Designing an antibody Fv against a bacterial DUF1858 domain-containing protein

The target, a DUF1858 domain-containing protein or one domain of it, has this sequence: MEKEVITKNMVINDVIKKYPKTITVFSKFKVDACCGGGFSIEKTAGASGIDMNSLLTELNKVVAASGK

The starting heavy and light variable domains read: VH: QVQLVQSGGEVKKPGASVKVSCKASGYTIEYHPISWVRQAPGQGLEWMGWINAEKGETNYEQKFQGRVTMTTDTSTGTAYMELRSLTSDDTAVYYCARGSGFPEFPKLSGPLRVWGQGTTVTVSS VL: DIQLTQSPDSLAVSLGERATINCKSSQSLFDEDFDLNLLAWYQQKPGQPPKLLIYWASNLYSGVPDRFSGSGSGTDFTLTISSLQAEDVAVYYCQQSYNSPVTFGGGTKVDIK

The predicted pose of the binder on its target:
């Protein structure tokens, strides 16, 4: 069973704790200007007008590269 | 857009206290650390401490412990820095500055993205 | 406490030429978990607050011209202005947030030659 590791319902702070290198992706998408990381990716993207699909794609690229 | 607007300049005598306000506006959430940084005339930048506005947690530089108090009022979105027992060495411009939006990760929150305009405090007899 | 030493103290550069500012840390600023160097660069003009230029050693802050760049790792860091403009006359500071207390470098004044 294959799934994306990072999904829209995950809380941003939890993603960073588990996958520290995701911080540069969140910063690139300016997540740090919004909410302090206490909300889900989906909620933060909606509140800030961030392209959620692009964000998730980049997050999963970083996680895949780290997990070889 | 986030702005930090500070209270006006003050002239104080040695031994007095000063309380500087820093009002955040244009933000959607106020869960970012606020740092206080001062700059004496012709000198560099000196970090005084941080406050986490959400939790009211503080971290003071050792030199100021015992005479500085940093607080927040979340209902107004305002941070305060009070410095007591002033001497002429406390003459400086005092800045509030907002860290990055990762308060759960203090090391990542260190870059100071938004700065207040500064408050000049002059201590003279 | 982590000490940051900037060099030079002052620098005069012709318009359009490269300006290079160094910052040396008394201990490594590299965080292995985040894979980041926890150093920032600021610009300050007279009568103004500092403005963030570079965060995490090499990331350009939003709205900062791309003639500014940061490089280095561990203990040695560089701010580069690839083609100096008149509005770049200022004092530049490095800052670490690896350990409390947060500390700044002593500053580097950049002028037009």
């Amino acid at each position: 069973m294959e799934k994306e590791v990072i999904t829209k319902n995950m809380v941003i702070n939890d993603v960073i704790k588990k996958y520290p290198k995701t911080i540069t992706v969140f910063s690139k998408f300016k997540v740090d200007a919004c909410c302090g990381g206490g909300f889900s990716i989906e909620k933060t993207a909606g509140a800030s007008g961030i392209d959620m699909n692009s964000l998730l794609t980049e997050l999963n690229k970083v996680v895949a590269a780290s997990g070889k | 857009q986030v702005q930090l607007v500070q209270s006006g300049g003050e002239v104080k005598k040695p031994g007095a206290s000063v309380k500087v306000s820093c009002k955040a506006s244009g933000y959607t959430i106020e869960y970012h650390p606020i740092s206080w940084v001062r700059q004496a005339p012709g000198q560099g930048l000196e970090w005084m401490g941080w406050i986490n506005a959400e939790k009211g947690e503080t971290n003071y530089e050792q030199k100021f412990q015992g005479r500085v108090t940093m607080t927040t009022d979340t209902s107004t979105g305002t941070a305060y820095m009070e410095l007591r027992s002033l001497t002429s060495d406390d003459t400086a411009v005092y800045y509030c500055a907002r860290g990055s939006g990762f308060p759960e990760f203090p090391k990542l929150s260190g870059p100071l993205r938004v700065w207040g305009q500064g408050t000049t405090v002059t201590v003279s007899s | 406490d982590i000490q940051l030493t900037q060099s030079p103290d002052s620098l005069a550069v012709s318009l359009g030429e490269r300006a290079t500012i160094n910052c040396k840390s008394s201990q490594s600023l590299f965080d292995e978990d985040f894979d980041l160097n926890l150093l920032a660069w600021y610009q300050q003009k007279p009568g103004q607050p500092p403005k963030l230029l570079i965060y995490w050693a090499s990331n350009l802050y939003s709205g900062v011209p791309d003639r500014f760049s940061g490089s280095g790792s561990g203990t040695d860091f560089t701010l580069t202005i690839s083609s100096l403009q008149a509005e770049d006359v200022a004092v530049y500071y490095c800052q670490q947030s690896y350990n409390s207390p947060v500390t700044f470098g002593g500053g580097t004044k950049v002028d037009i030659k």

Numbering runs sequentially along each chain. Every structure here is modelled, and every change in binding is a prediction rather than a measurement.

The site has a largely hydrophobic helical surface, including I16, P20, I23 and F26, bordered by polar N13, K17, K21 and S27. Beside it, D32, A33, C34 and C35 lead into a loop holding G36, G37 and F39. Heavy-chain CDR-H3 initially spans both regions, while the light chain meets the stretch around P20 and I23. Each trial is compared with the parent sequence, the best design so far.

What happens when heavy-chain H32M and F102W join light-chain D33M and W56T? The variant comes out far behind in the prediction. In the parent sequence, heavy-chain F102 lies against target I16, I23, F26 and D32, and light-chain W56 covers I23 and S27. Enlarging one ring while removing the other may spoil the fit, but the variant has no reliable pose in which to check.

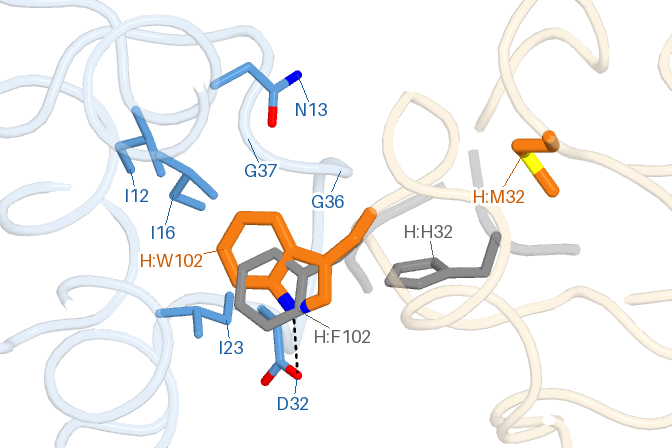
Heavy-chain F102W and H32M near target I16, I23 and D32, with old side chains gray, new ones orange and target residues blue. Each close-up shows one of several predicted models, with close polar atoms joined by dashes; the text counts only contacts that most of the models share.

How do heavy-chain F105W and light-chain F34I fare? They score below the parent sequence. The tryptophan keeps target I16 and K17 but loses N13, while the isoleucine keeps P20 but loses I23. Heavy-chain E104 gains a hydrogen bond to N13, which apparently does not repay the lost packing.

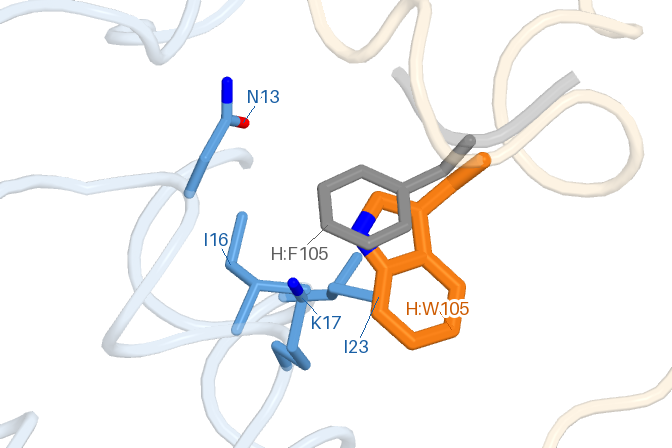
Heavy-chain F105W with target N13, I16 and K17.

What about heavy-chain H32F with light-chain N59T? Predicted affinity is higher, and both mutations enter the parent sequence. The CDR-H1 histidine only brushed the target, whereas phenylalanine rests on A33, and neighbouring heavy-chain Y31 now reaches G36. A nonpolar ring plausibly suits alanine's methyl group. Light-chain 59 makes no lasting contact either way, and its share is unknown.

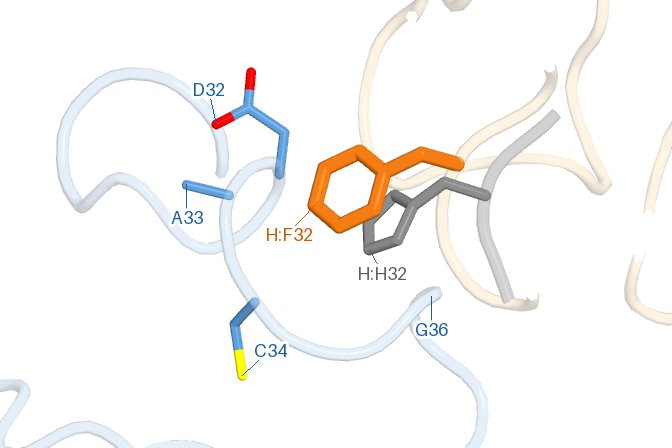
Heavy-chain H32F with target D32, A33, C34 and G36.

Do heavy-chain P33G and light-chain Y61F make a difference? The prediction is about level, so neither is kept. Neither position holds the target before or after. Elsewhere, heavy-chain G101 trades its backbone hydrogen bond from target G36 to G37, and heavy-chain E104 loses a salt bridge to K17, with no evident net cost.

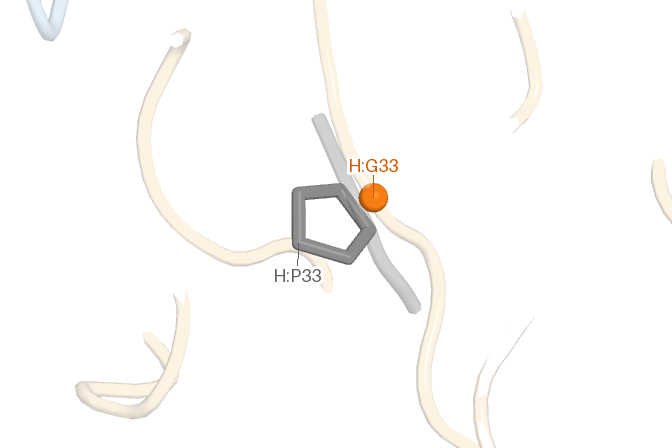
Heavy-chain P33G, with no target residue near enough to draw.

Where does the heavy-chain reversion F32H, paired with F105I, land? It scores below the parent sequence. Histidine gives up the packing on target A33, and isoleucine retains I16 and K17 without reaching N13. Heavy-chain G101 also loses its backbone hydrogen bonds to D32 and G36, suggesting that one or both rings help seat CDR-H3.

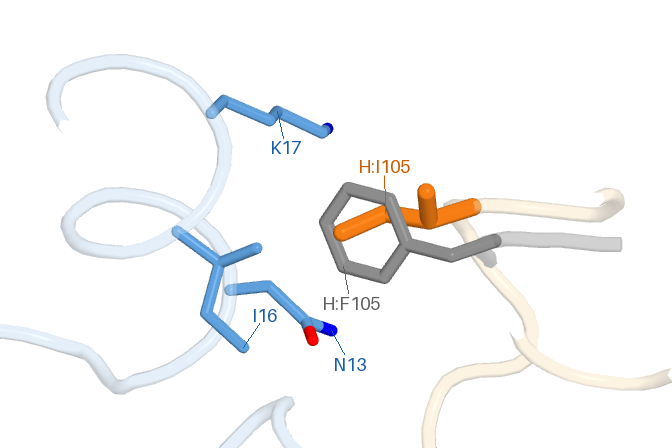
Heavy-chain F105I with target N13, I16 and K17.

Suppose we combine heavy-chain F32I and F102L with light-chain D33Q? Predicted affinity is about unchanged, and the parent sequence stays. The pose shifts: heavy-chain I32 has no steady contact, and L102 leaves target I16 and I23 for A33 and C34. The glutamine still meets P20. New light-chain contacts may compensate, with D35 forming a salt bridge to K21, L36 touching I23 and T59 hydrogen bonding to S27.

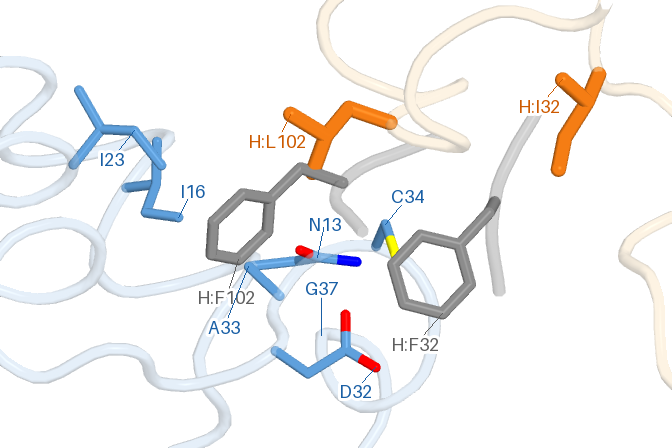
Heavy-chain F102L and F32I with target I16, I23, A33 and C34.

What follows from heavy-chain I29F, E104L and P111I? The trio comes out ahead in the prediction and is carried forward. Only position 104, in CDR-H3, steadily touches the target. Leucine keeps the packing on N13 but gives up glutamate's salt bridge to K17, so that charge pair looks dispensable. The contacts do not explain the gain, though changes in loop shape might.

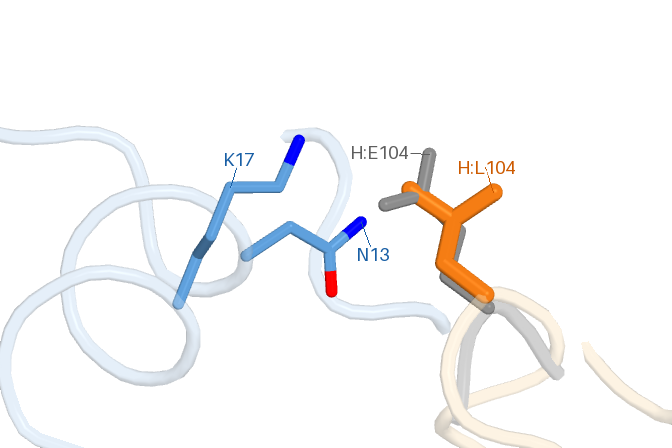
Heavy-chain E104L with target N13 and K17.

How does CDR-H3 respond to heavy-chain S100Y, F102H, L104Q and L108F? Predicted affinity is much lower. The pose moves, and the polar histidine meets target N13 instead of the hydrophobic patch that phenylalanine occupied. The glutamine only grazes N13 and K17. The new rings at 100 and 108 both lie on I23, perhaps crowding the loop, and heavy-chain G101 loses its bond to D32.

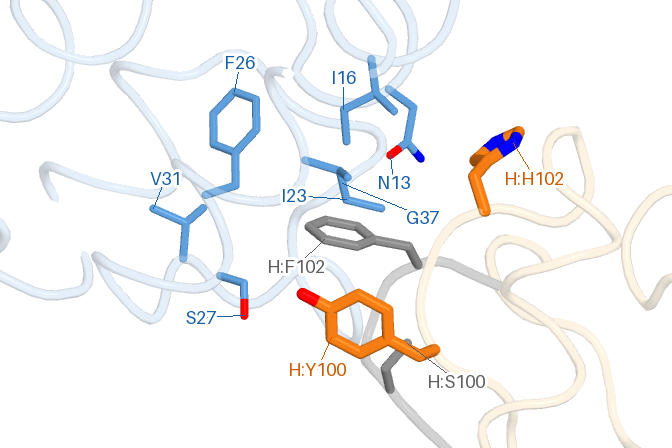
Heavy-chain F102H and S100Y with target N13, I16, I23 and F26.

And heavy-chain A53T with T58A, both in CDR-H2? They score about even with the parent sequence and are dropped. Neither position engages the target with either side chain. Heavy-chain F102 picks up target I12, without an appreciable change in the prediction.

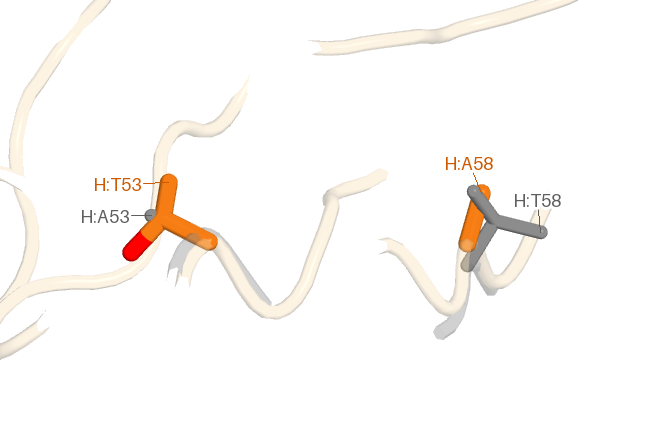
Heavy-chain A53T and T58A, with no target residue close enough to show.

What do heavy-chain Y31H and light-chain D33S and D35E bring? They score far below the parent sequence. Tyrosine lay across target C35, G36 and F39; histidine packs only on F39 and hydrogen bonds to the C35 backbone. Heavy-chain F32 slides from A33 and C34 to C35, and the serine largely lets go of P20. The glutamate gains a salt bridge to K21, but new polar bonds seem a poor exchange for this packing.

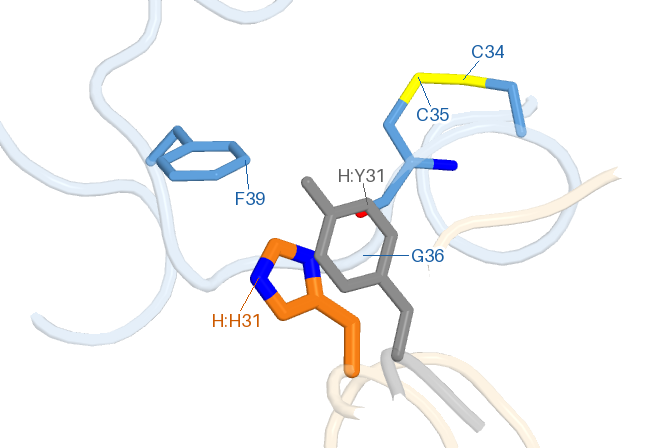
Heavy-chain Y31H with target C35, G36 and F39.

What is the effect of heavy-chain F102L, F105S and R113N with light-chain Y55S? The design falls far behind in the prediction. Leucine stays on the hydrophobic patch but misses target F26 and G37, and heavy-chain S105 no longer holds N13, I16 or K17. Neutral asparagine cannot keep arginine's salt bridge to D32, and light-chain framework position 55 loses its hydrogen bond to S27. Since F102L appeared earlier in a level variant, the other losses may matter more.

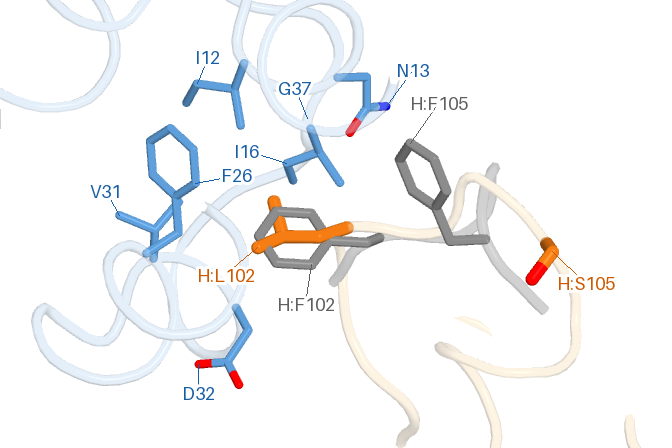
Heavy-chain F102L and F105S with target N13, I16, F26 and D32.

Now take heavy-chain Y31F and F105P with light-chain L36H: which way does it go? Predicted affinity drops steeply. Without the hydroxyl, the ring at 31 keeps target F39 but loses C35 and G36, and heavy-chain F32 also comes away. Proline at 105 makes no steady contact, though heavy-chain P103 moves onto N13 and I16. The histidine gains a hydrogen bond to T24, apparently too little to offset the disturbance to both heavy-chain loops.

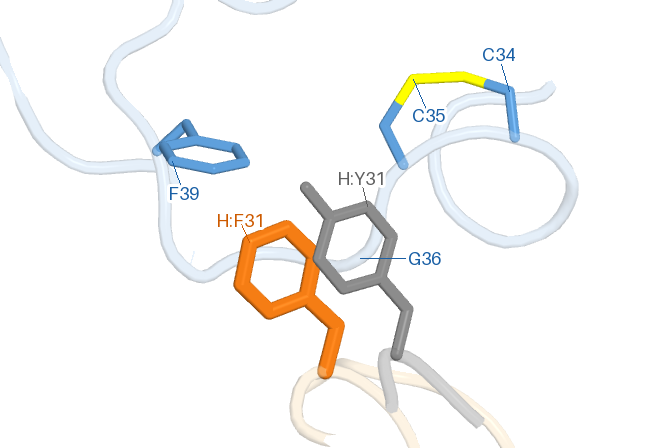
Heavy-chain Y31F with target C35, G36 and F39.

How about heavy-chain L108V with light-chain E32L, L38F and Y61F? This variant scores above the parent sequence and replaces it. The smaller valine still rests on target I23, light-chain 32 still only skims K21, and 38 and 61 stay off the target. Meanwhile heavy-chain G101 gains a backbone hydrogen bond to G37, and F102 reaches I12. CDR-H3 may be settling more closely, although no single mutation can be credited.

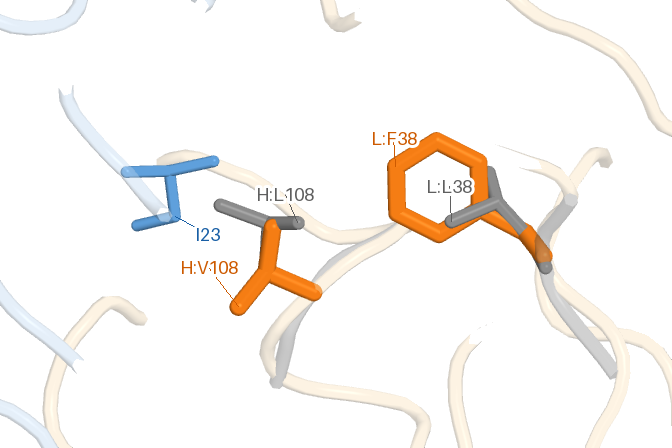
Heavy-chain L108V and light-chain L38F with target I23.

What comes of heavy-chain R98F, G101S and V108W with light-chain F34W? They come out far behind in the prediction, with no dependable pose. In the parent sequence, heavy-chain V108 and light-chain F34 both touch target I23, so two tryptophans might overcrowd it. Serine also adds bulk where glycine's backbone bonds to D32 and G37. Both explanations remain conjecture.

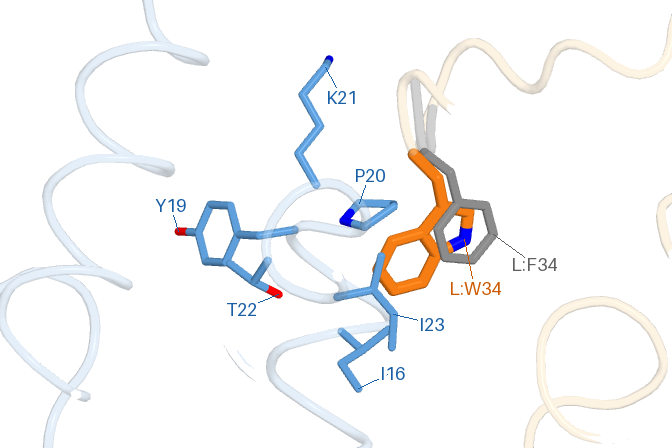
Light-chain F34W, laid onto the parent sequence's pose, with target P20, K21 and I23.

What if we make heavy-chain F32Y and G101N? Predicted affinity is lower. Tyrosine exchanges packing on target A33 and C34 for a hydrogen bond to the A33 backbone. Asparagine keeps the backbone bond to D32 and adds contacts with C35 and G36, but loses the bond to G37. Polar groups must shed water to bind, which may cancel what their new bonds offer.

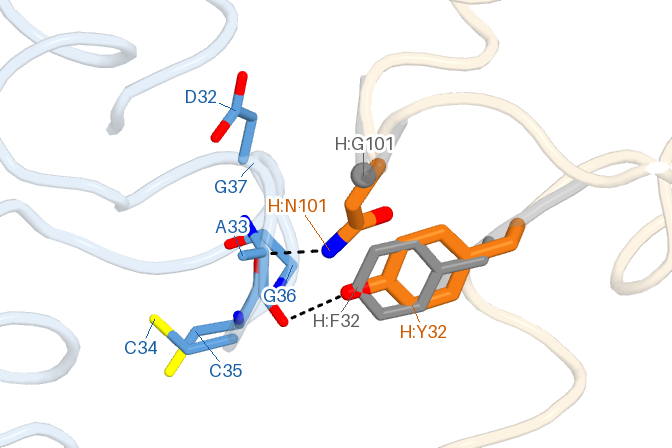
Heavy-chain G101N and F32Y with target D32, A33, C34, C35 and G37.

How do heavy-chain F32V, G101P and F105I do alongside light-chain D35S? They score far below the parent sequence. Heavy-chain V32 and I105 have no steady hold on the target, and the serine only brushes K21. Proline packs on D32, C35 and G36 and keeps the bond to G37, but it has no backbone NH to donate, and the D32 hydrogen bond disappears. Heavy-chain Y31 and L104 lose packing too, suggesting a general loosening.

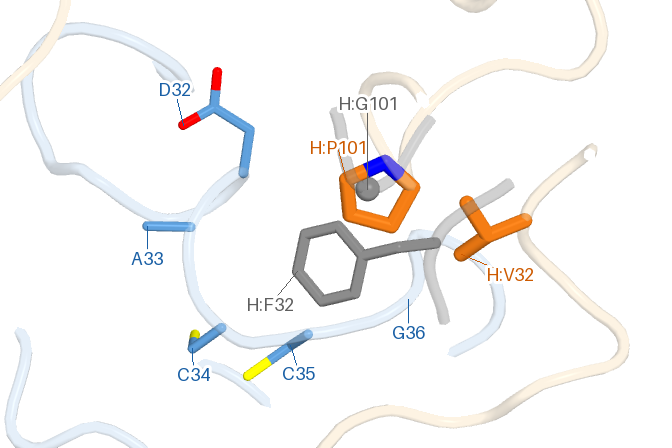
Heavy-chain G101P and F32V with target D32, A33, C35 and G36.

The best design overall carries heavy-chain I29F, H32F, E104L, L108V and P111I, and light-chain E32L, L38F, N59T and Y61F. Its predicted affinity is much higher than the starting design's, and its interface is modelled with confidence. Its sequence is: VH: QVQLVQSGGEVKKPGASVKVSCKASGYTFEYFPISWVRQAPGQGLEWMGWINAEKGETNYEQKFQGRVTMTTDTSTGTAYMELRSLTSDDTAVYYCARGSGFPLFPKVSGILRVWGQGTTVTVSS VL: DIQLTQSPDSLAVSLGERATINCKSSQSLFDLDFDLNFLAWYQQKPGQPPKLLIYWASTLFSGVPDRFSGSGSGTDFTLTISSLQAEDVAVYYCQQSYNSPVTFGGGTKVDIK

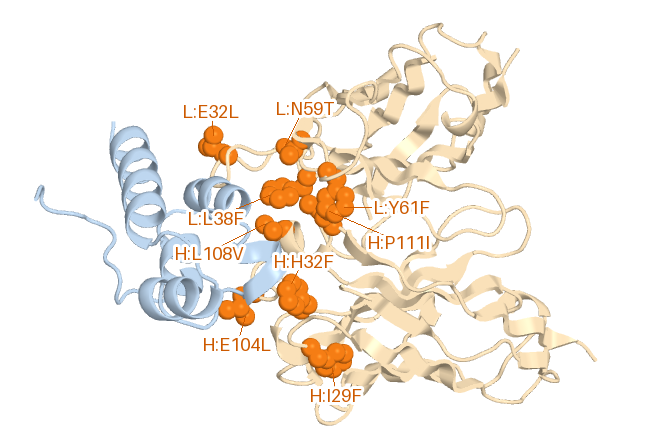
The final complex, with the target pale blue, the binder pale orange and mutated side chains as orange spheres.

So what does this target want? The predictions favor aromatic packing around a close backbone contact. Heavy-chain F102 fills the patch around target I12, I16, I23, F26 and V31; leucine there breaks even only in a shifted pose. Heavy-chain F105 covers N13, I16 and K17, and every variant replacing it falls behind. Heavy-chain Y31 suits C35 and F39, and F32 suits A33 and C34. Glycine is favored at heavy-chain 101, pairing its backbone with D32 and G37.

Around that core, the predictions favor modest aliphatic residues at heavy-chain 104 and 108, R113 opposite target D32, and light-chain F34 and W56 over I23. They argue against crowding I23, adding a side chain at heavy-chain 101, or trading packed rings for polar bonds. Because the mutations came in groups, these preferences are inferences from recurring patterns.